The surface this nanobody covered was a patch of loops on a chitin-binding type-3 domain-containing protein from an unclassified Streptomyces, where tryptophans lay among polar and charged residues. Every complex described here was a computed model, and every binding outcome a prediction drawn from it, with nothing measured.

Here is the target: MAQSDWDFAKYSVKFAGVTPPTGTPTPTPTPTPTSCKPAWNSSTAYTGGTEVSYEQHNWKAKWWTQNEVPGASTWGPWQDEGAC

And here is the starting nanobody: QVQLVESGGGSVQAGGSLRLSCAASGSDYIIFNQGWFRQAPGKEREGVAALDLIGGSAYYADSVKGRFTVSLDNAKNTVYLQMNSLKPEDTALYYCAAYMRRKYSSSPGGAKWYWGQGTQVTVSA

Predicted starting complex, target first:
């Protein structure tokens, strides 16, 4: 099945790879504010590496994207970077 | 009229290497992204590696970072996936995909994803 539009609306569970903290346990730090990046705009084209905010999260483009809602699919162009 | 032609799949022992090729053919298109997705039996399709051909960056899934490299031969309009240190978990049907639109239109349509037929990669323990 080649050369046709595919519906990739399937969702995958994201794996959050974390590096264990090193060193002595630290008290809960005063939060460093994570500012929300500029809001996602459906008309704007973004290149890979660009960060936007959408629905209180920052998102990083995996590759070129335009008019693709962050979080609409797990295989899609936007990598969730966490709450802001 | 757009064709994505994959090659380079096959069987290899764990620790081995393969190089996949994806040639895009067709006239009057602009390609924004070209890369590789895979689907193993019982798993959902996942993005493996892709080039942003406008911005110049590369994306890699965490599971392949350091082992796979995506690259472009601009003269041949061909994207490669070099797969090193292959593991049995890399066994899957690998699809080339490209996000592209027509280049010369008075009212250009939006870009969409085009997919190849897939090429099988099998990694034996």
């Amino acid at each position: 099945m080649a050369q046709s539009d595919w519906d990739f609306a399937k969702y995958s569970v994201k794996f959050a790879g974390v590096t264990p903290p090193t060193g002595t346990p630290t008290p809960t730090p005063t939060p460093t504010p994570t500012s929300c990046k500029p809001a996602w705009n459906s008309s704007t084209a973004y290149t890979g590496g660009t960060e936007v905010s959408y629905e209180q999260h920052n998102w990083k483009a995996k590759w070129w994207t335009q008019n693709e809602v962050p979080g609409a699919s797990t295989w899609g162009p936007w990598q969730d970077e966490g709450a802001c | 009229q757009v064709q994505l032609v994959e090659s380079g799949g096959g069987s290899v022992q764990a620790g081995g290497s393969l190089r996949l090729s994806c040639a895009a053919s067709g006239s009057d298109y602009i390609i924004f992204n070209q890369g590789w997705f895979r689907q193993a039996p019982g798993k959902e399709r996942e993005g493996v590696a892709a080039l942003d051909l406008i911005g110049g960056s590369a994306y890699y899934a965490d599971s392949v970072k350091g082992r796979f490299t995506v690259s472009l031969d601009n003269a041949k309009n061909t994207v490669y996936l070099q797969m090193n240190s292959l593991k049995p978990e890399d066994t899957a049907l690998y699809y080339c995909a490209a996000y592209m639109r027509r280049k010369y239109s008075s009212s250009p349509g939006g870009a969409k994803w085009y997919w190849g037929q897939g090429t099988q990669v099998t990694v034996s323990a």

We will number each chain sequentially, without an antibody numbering scheme. At the start, binder residues F32, I54 and Y99 lay against the target's W64, while A50 and Y59 met its W63. The binder's N33 and D52 touched both rings, and its F37 and W113 spanned target W63 and W75. Each design was made from, and compared with, the best so far, which I'll call the working design.

The first design combined N33S with Y99H, and predicted binding was far weaker. In CDR1, N33 had hydrogen-bonded to the backbone of target W64, a residue also touched by Y99 in CDR3. The variant could not be placed reliably. A shorter serine may have missed that bond, but the edits were not separated here.

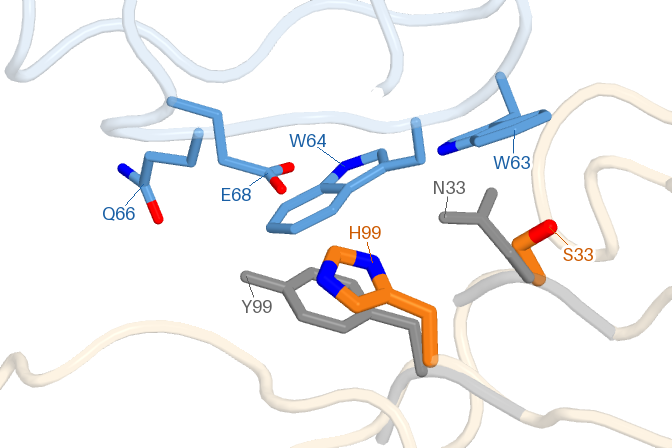
N33S and Y99H near target W63, W64 and E68, with old side chains gray, new ones orange and target residues blue. Throughout, dashed lines are the polar contacts of just the one model drawn; the text counts only contacts that most of the models share.

Y59N, on its own, weakened predicted binding greatly. This CDR2 tyrosine had rested against target K62 and W63, and with asparagine no dependable pose emerged. A small amide probably could not replace a broad ring against lysine and tryptophan.

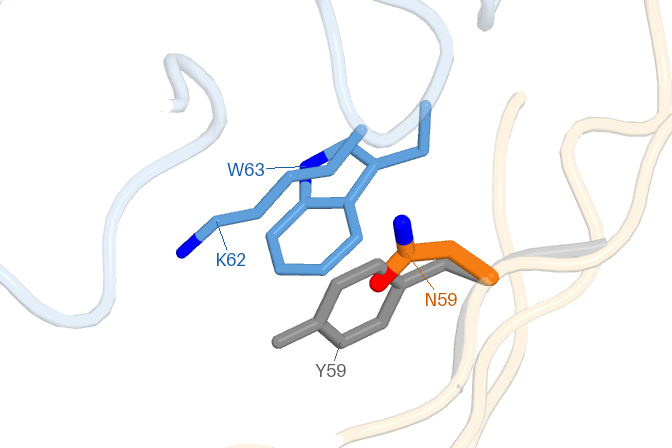
Y59N beside target K62 and W63.

With Y99D, predicted binding stayed about the same. The contact with target W64 gave way to an acid near the target's like-charged E68, but the pose shifted and binder A111 reached W64, perhaps compensating. The starting sequence remained the working design.

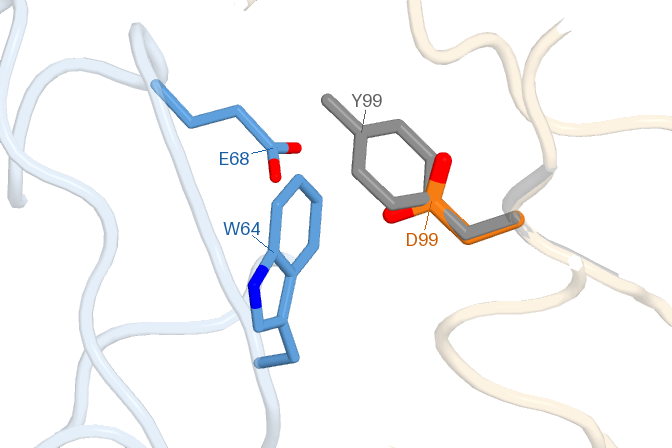
Y99D beside target W64 and E68.

Pairing I54R with K112Y gave much weaker predicted binding. I54 in CDR2 had leaned on target W64, whereas K112 in CDR3 had no regular partner. Replacing a compact hydrophobic contact with a long, charged chain is the likelier cause, though there was no trustworthy pose to inspect.

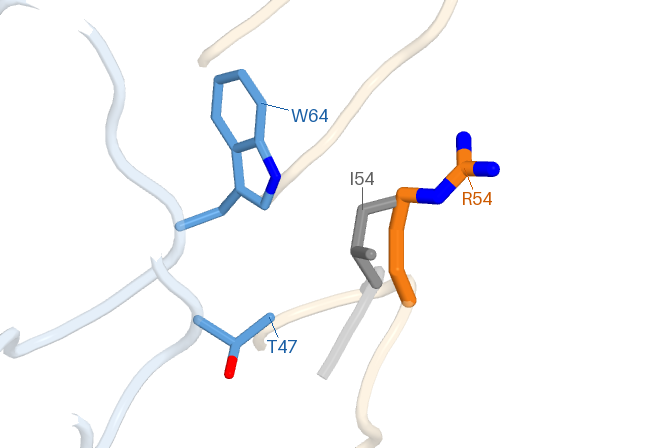
I54R near target T47 and W64.

Next came F32H and G55D, for which predicted binding was far weaker. F32 in CDR1 had met target W64, and G55 in CDR2 had only grazed target T47. The variant's placement was uncertain. Histidine made the ring more polar, and aspartate added charge and restricted the backbone, so either might have mattered.

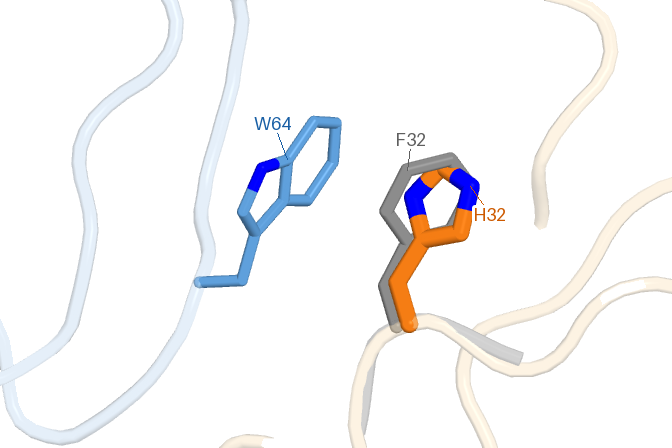
F32H beside target W64.

L53Q together with A111V made predicted binding stronger. Neither original residue had held a steady contact. In a shifted pose, Q53 in CDR2 lay against target F8, and V111 in CDR3 brushed target W64. Either contact could have helped, and both edits entered the working design.

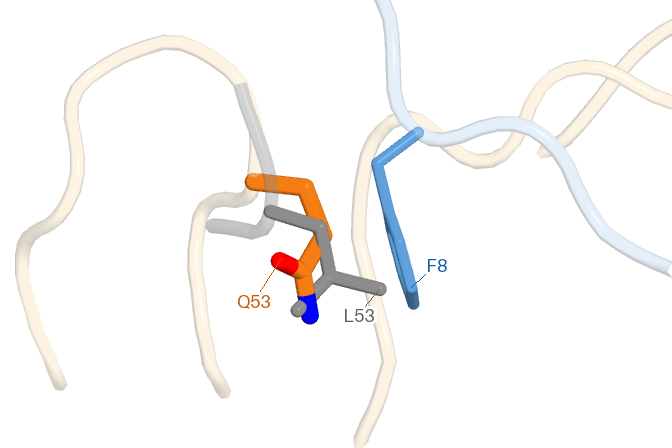
L53Q beside target F8.

The single edit I54L left predicted binding far weaker. Isoleucine had by now nestled among target A9, T47 and W64, and the leucine variant had no convincing pose. Notice that these side chains are isomers: the site appeared to be sensitive to where the chain branched.

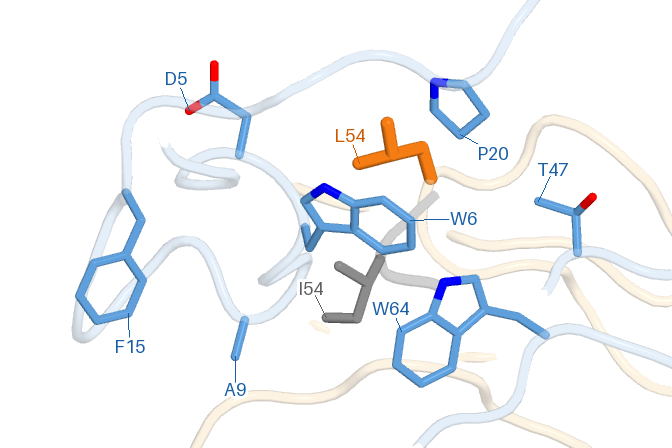
I54L with target residues including A9, T47 and W64.

When I31K was combined with N33S, predicted binding weakened sharply. In CDR1, I31 had contacted target F8, while N33 had touched target W63 and bonded to the W64 backbone. No reliable pose remained. N33S had now appeared in two large losses, although putting a charge beside F8 could also have hurt.

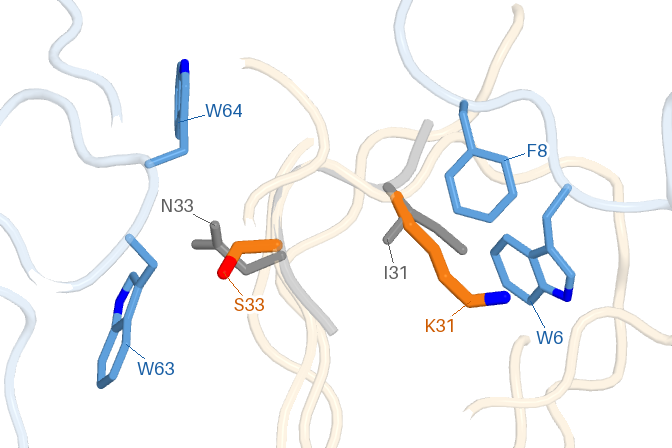
I31K and N33S near target F8, W63 and W64.

Q53I with R101M produced weaker predicted binding. As the pose moved, position 53 traded its contact with target F8 for a glancing one with F15, and position 101 in CDR3 lost its light touch on target Y11. The more hydrophobic side chains seem to have found little to rest against.

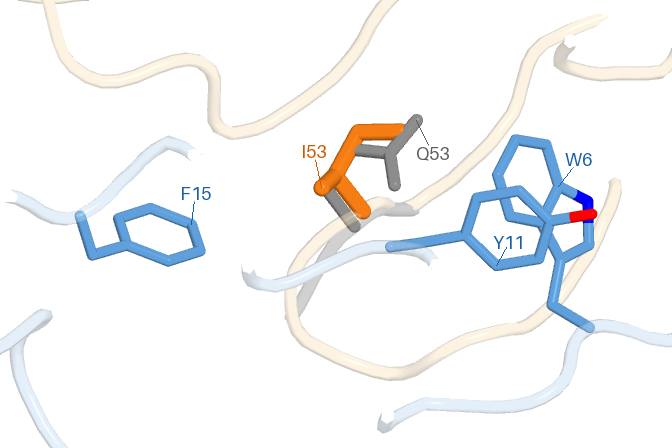
Q53I near target W6, Y11 and F15.

For N33Q plus D52P, predicted binding was much weaker. Both original residues had touched target W63 and W64, with N33 bonding to the backbone of W64 and D52, in CDR2, to that of target G48. The variant could not be positioned with confidence. Glutamine lengthens the amide's reach and proline has no hydrogen-bonding side chain, so both bonds were plausibly at risk.

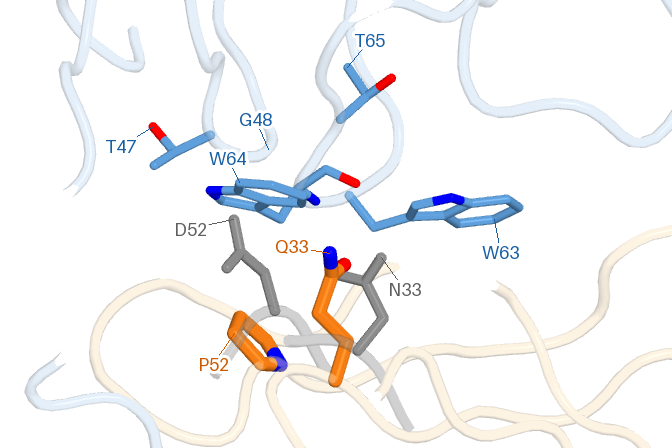
N33Q and D52P near target G48, W63 and W64.

A design carrying S57A and R101F had far weaker predicted binding. S57 in CDR2 had only skimmed target G48, as R101 had target Y11, yet the variant lacked a dependable pose. Such light contacts do not explain so large a loss.

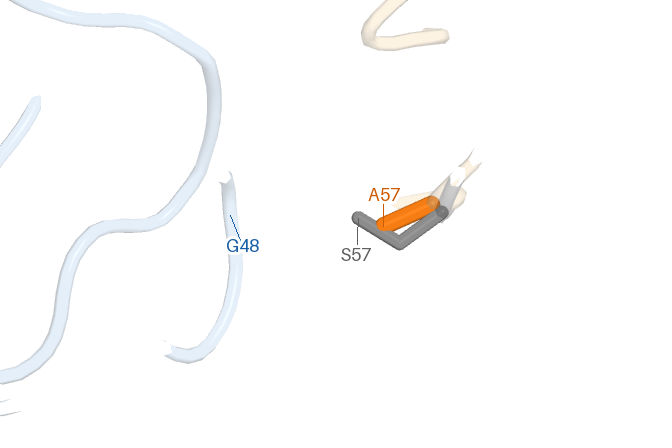
S57A beside target G48.

A50I alone strengthened predicted binding. This CDR2 position contacted target W63 before and after, with a shift in pose. The larger, branched side chain may have fitted the indole ring more snugly, and I50 joined the working design.

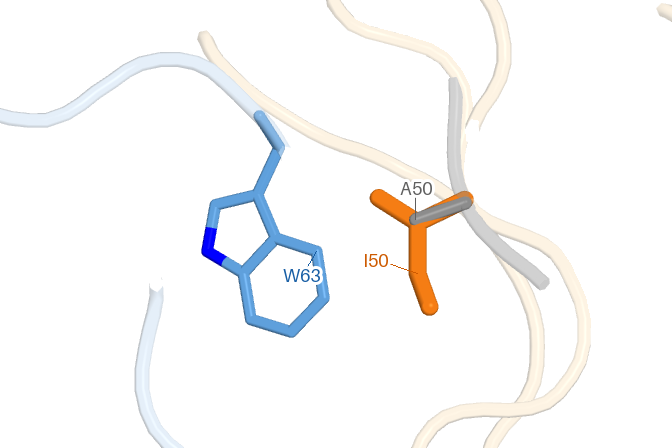
A50I beside target W63.

With F32H and Y99P together, predicted binding became far weaker. Both aromatic residues had lain against target W64, and their replacements yielded no credible pose. Proline may have distorted CDR3, or changing both neighbors of that tryptophan in this particular way may have been too much.

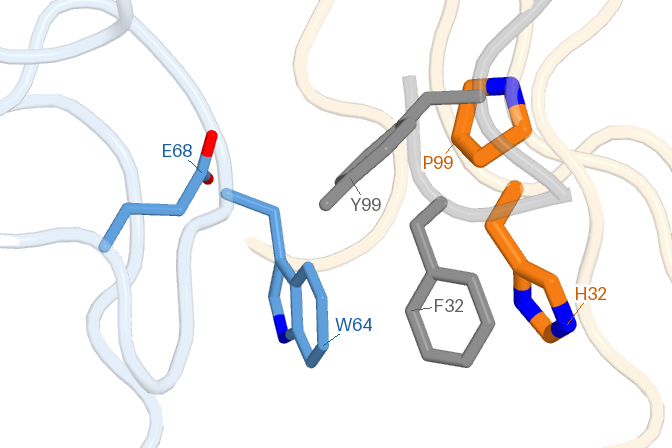
F32H and Y99P near target W64 and E68.

Combining the reversal I50A with Y99H left predicted binding essentially level. A50 still met target W63, and H99 kept the contact with target W64 in a shifted pose. Since alanine had earlier been the poorer choice, histidine may have offset its return. Neither edit was kept from this design.

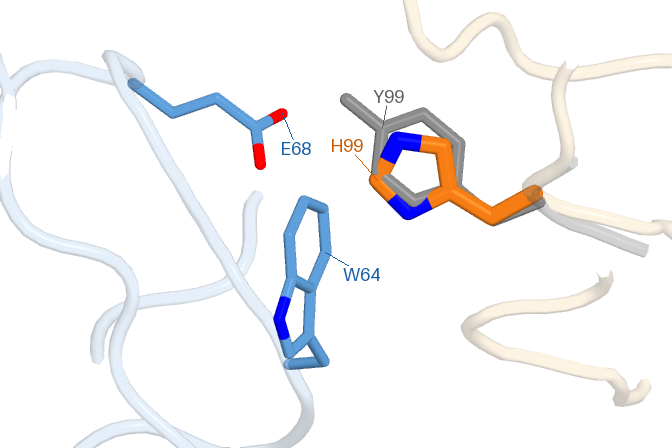
Y99H near target W64 and E68.

I50F and Y59W came next, and predicted binding was much weaker. Both new residues still lay against target W63, and W59 also met target K62. But the pose moved, and the binder's framework residue E44 lost a hydrogen bond to target T74. Two enlarged side chains on the same tryptophan may have crowded the binder out of position.

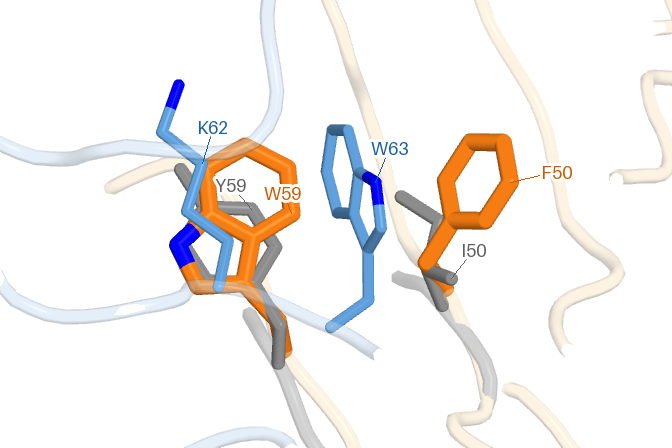
I50F and Y59W near target K62 and W63.

G26L paired with Y99H gave stronger predicted binding. Position 26 in CDR1 had no stable target contact either way, and histidine took over tyrosine's place against target W64. The smaller ring may have suited that spot near the target's acidic E68, though an indirect effect of leucine was also possible. Both edits were carried forward.

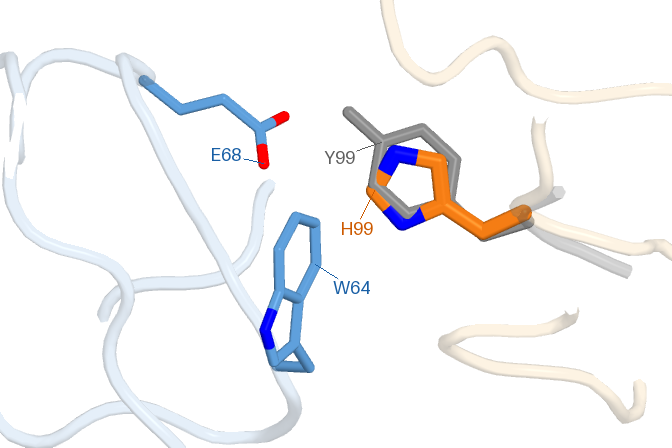
Y99H beside target W64 and E68.

When I50A was joined by S57T, predicted binding hardly changed. Alanine kept the contact with target W63, and threonine grazed target G48 just as serine had. Either isoleucine mattered less in this background or threonine made up for its loss; the contacts could not tell us which. The working design kept I50 and S57.

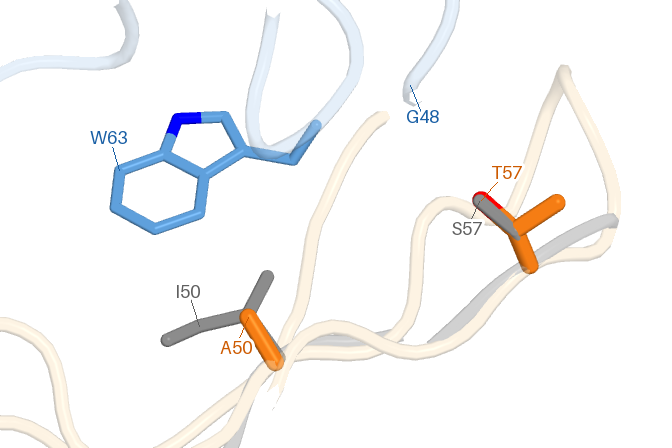
I50A and S57T near target G48 and W63.

N33R by itself made predicted binding far weaker. Asparagine had sat against target W63 and W64 while bonding to the W64 backbone, and the arginine variant found no reliable placement. A long, charged chain probably could neither fit that space nor reproduce the bond. This lone edit supported the suspicion raised by serine and glutamine, that the site favored an amide of just this length.

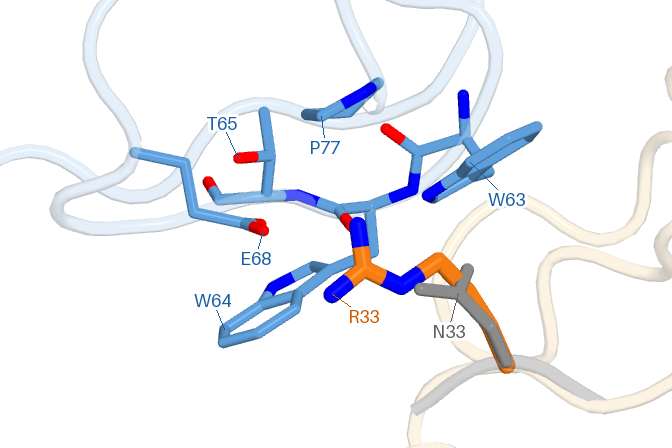
N33R among target residues including W63, W64 and E68.

With F32H alone, predicted binding was about the same. Histidine rested against target W64 as phenylalanine had, so either flat ring seemed to serve. That pointed toward G55D and Y99P as the likelier causes of the earlier losses involving F32H, although the background had since changed. The working design retained F32.

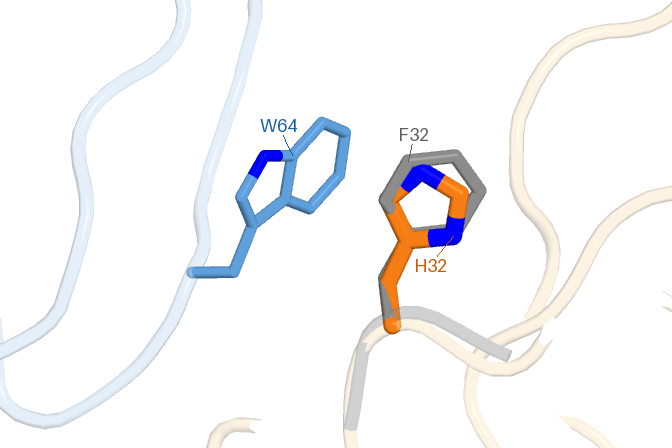
F32H next to target W64.

The best design overall, then, was the one that added G26L and Y99H to L53Q, A111V and A50I. Its predicted binding was far stronger than that of the starting nanobody, and its interface was modeled with confidence.

Here is its sequence: QVQLVESGGGSVQAGGSLRLSCAASLSDYIIFNQGWFRQAPGKEREGVAILDQIGGSAYYADSVKGRFTVSLDNAKNTVYLQMNSLKPEDTALYYCAAHMRRKYSSSPGGVKWYWGQGTQVTVSA

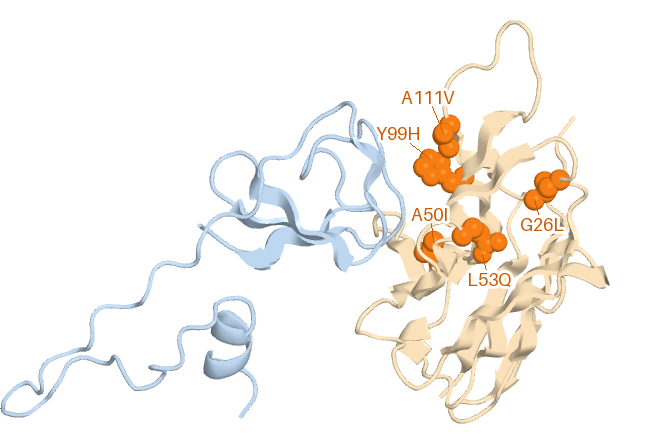
The whole final complex, with the target pale blue, the binder pale orange and the side chains that differ from the start as orange spheres.

So what did this target want from a binder? The predictions favored a close fit around its W63, W64 and W75, secured by hydrogen bonds to the loop backbone. At the center were two short polar binder residues: N33 bonded to target W64, and D52 to target G48 and W64. Every design that replaced N33 had far weaker predicted binding, while D52 was never edited alone.

Around that pair, the models favored rings and branched hydrophobic side chains. Target W63 was met by tyrosine at binder position 59 and an aliphatic residue at 50, where isoleucine outdid alanine in the one direct comparison. Target W64 was met by isoleucine at 54, phenylalanine or histidine at 32, histidine at the fairly tolerant position 99, and valine at 111. The binder's F37, W113 and W115 covered target W75, and its E44 bonded to target T74, though none of those four was tested by an edit.

The predictions argued against resizing N33, swapping I54 even for leucine, or shrinking Y59 to a small amide. With less certainty, because the edits came in pairs, they also disfavored enlarging positions 50 and 59 together, placing proline at 52 or 99, and adding charge at 31, 54 or 55.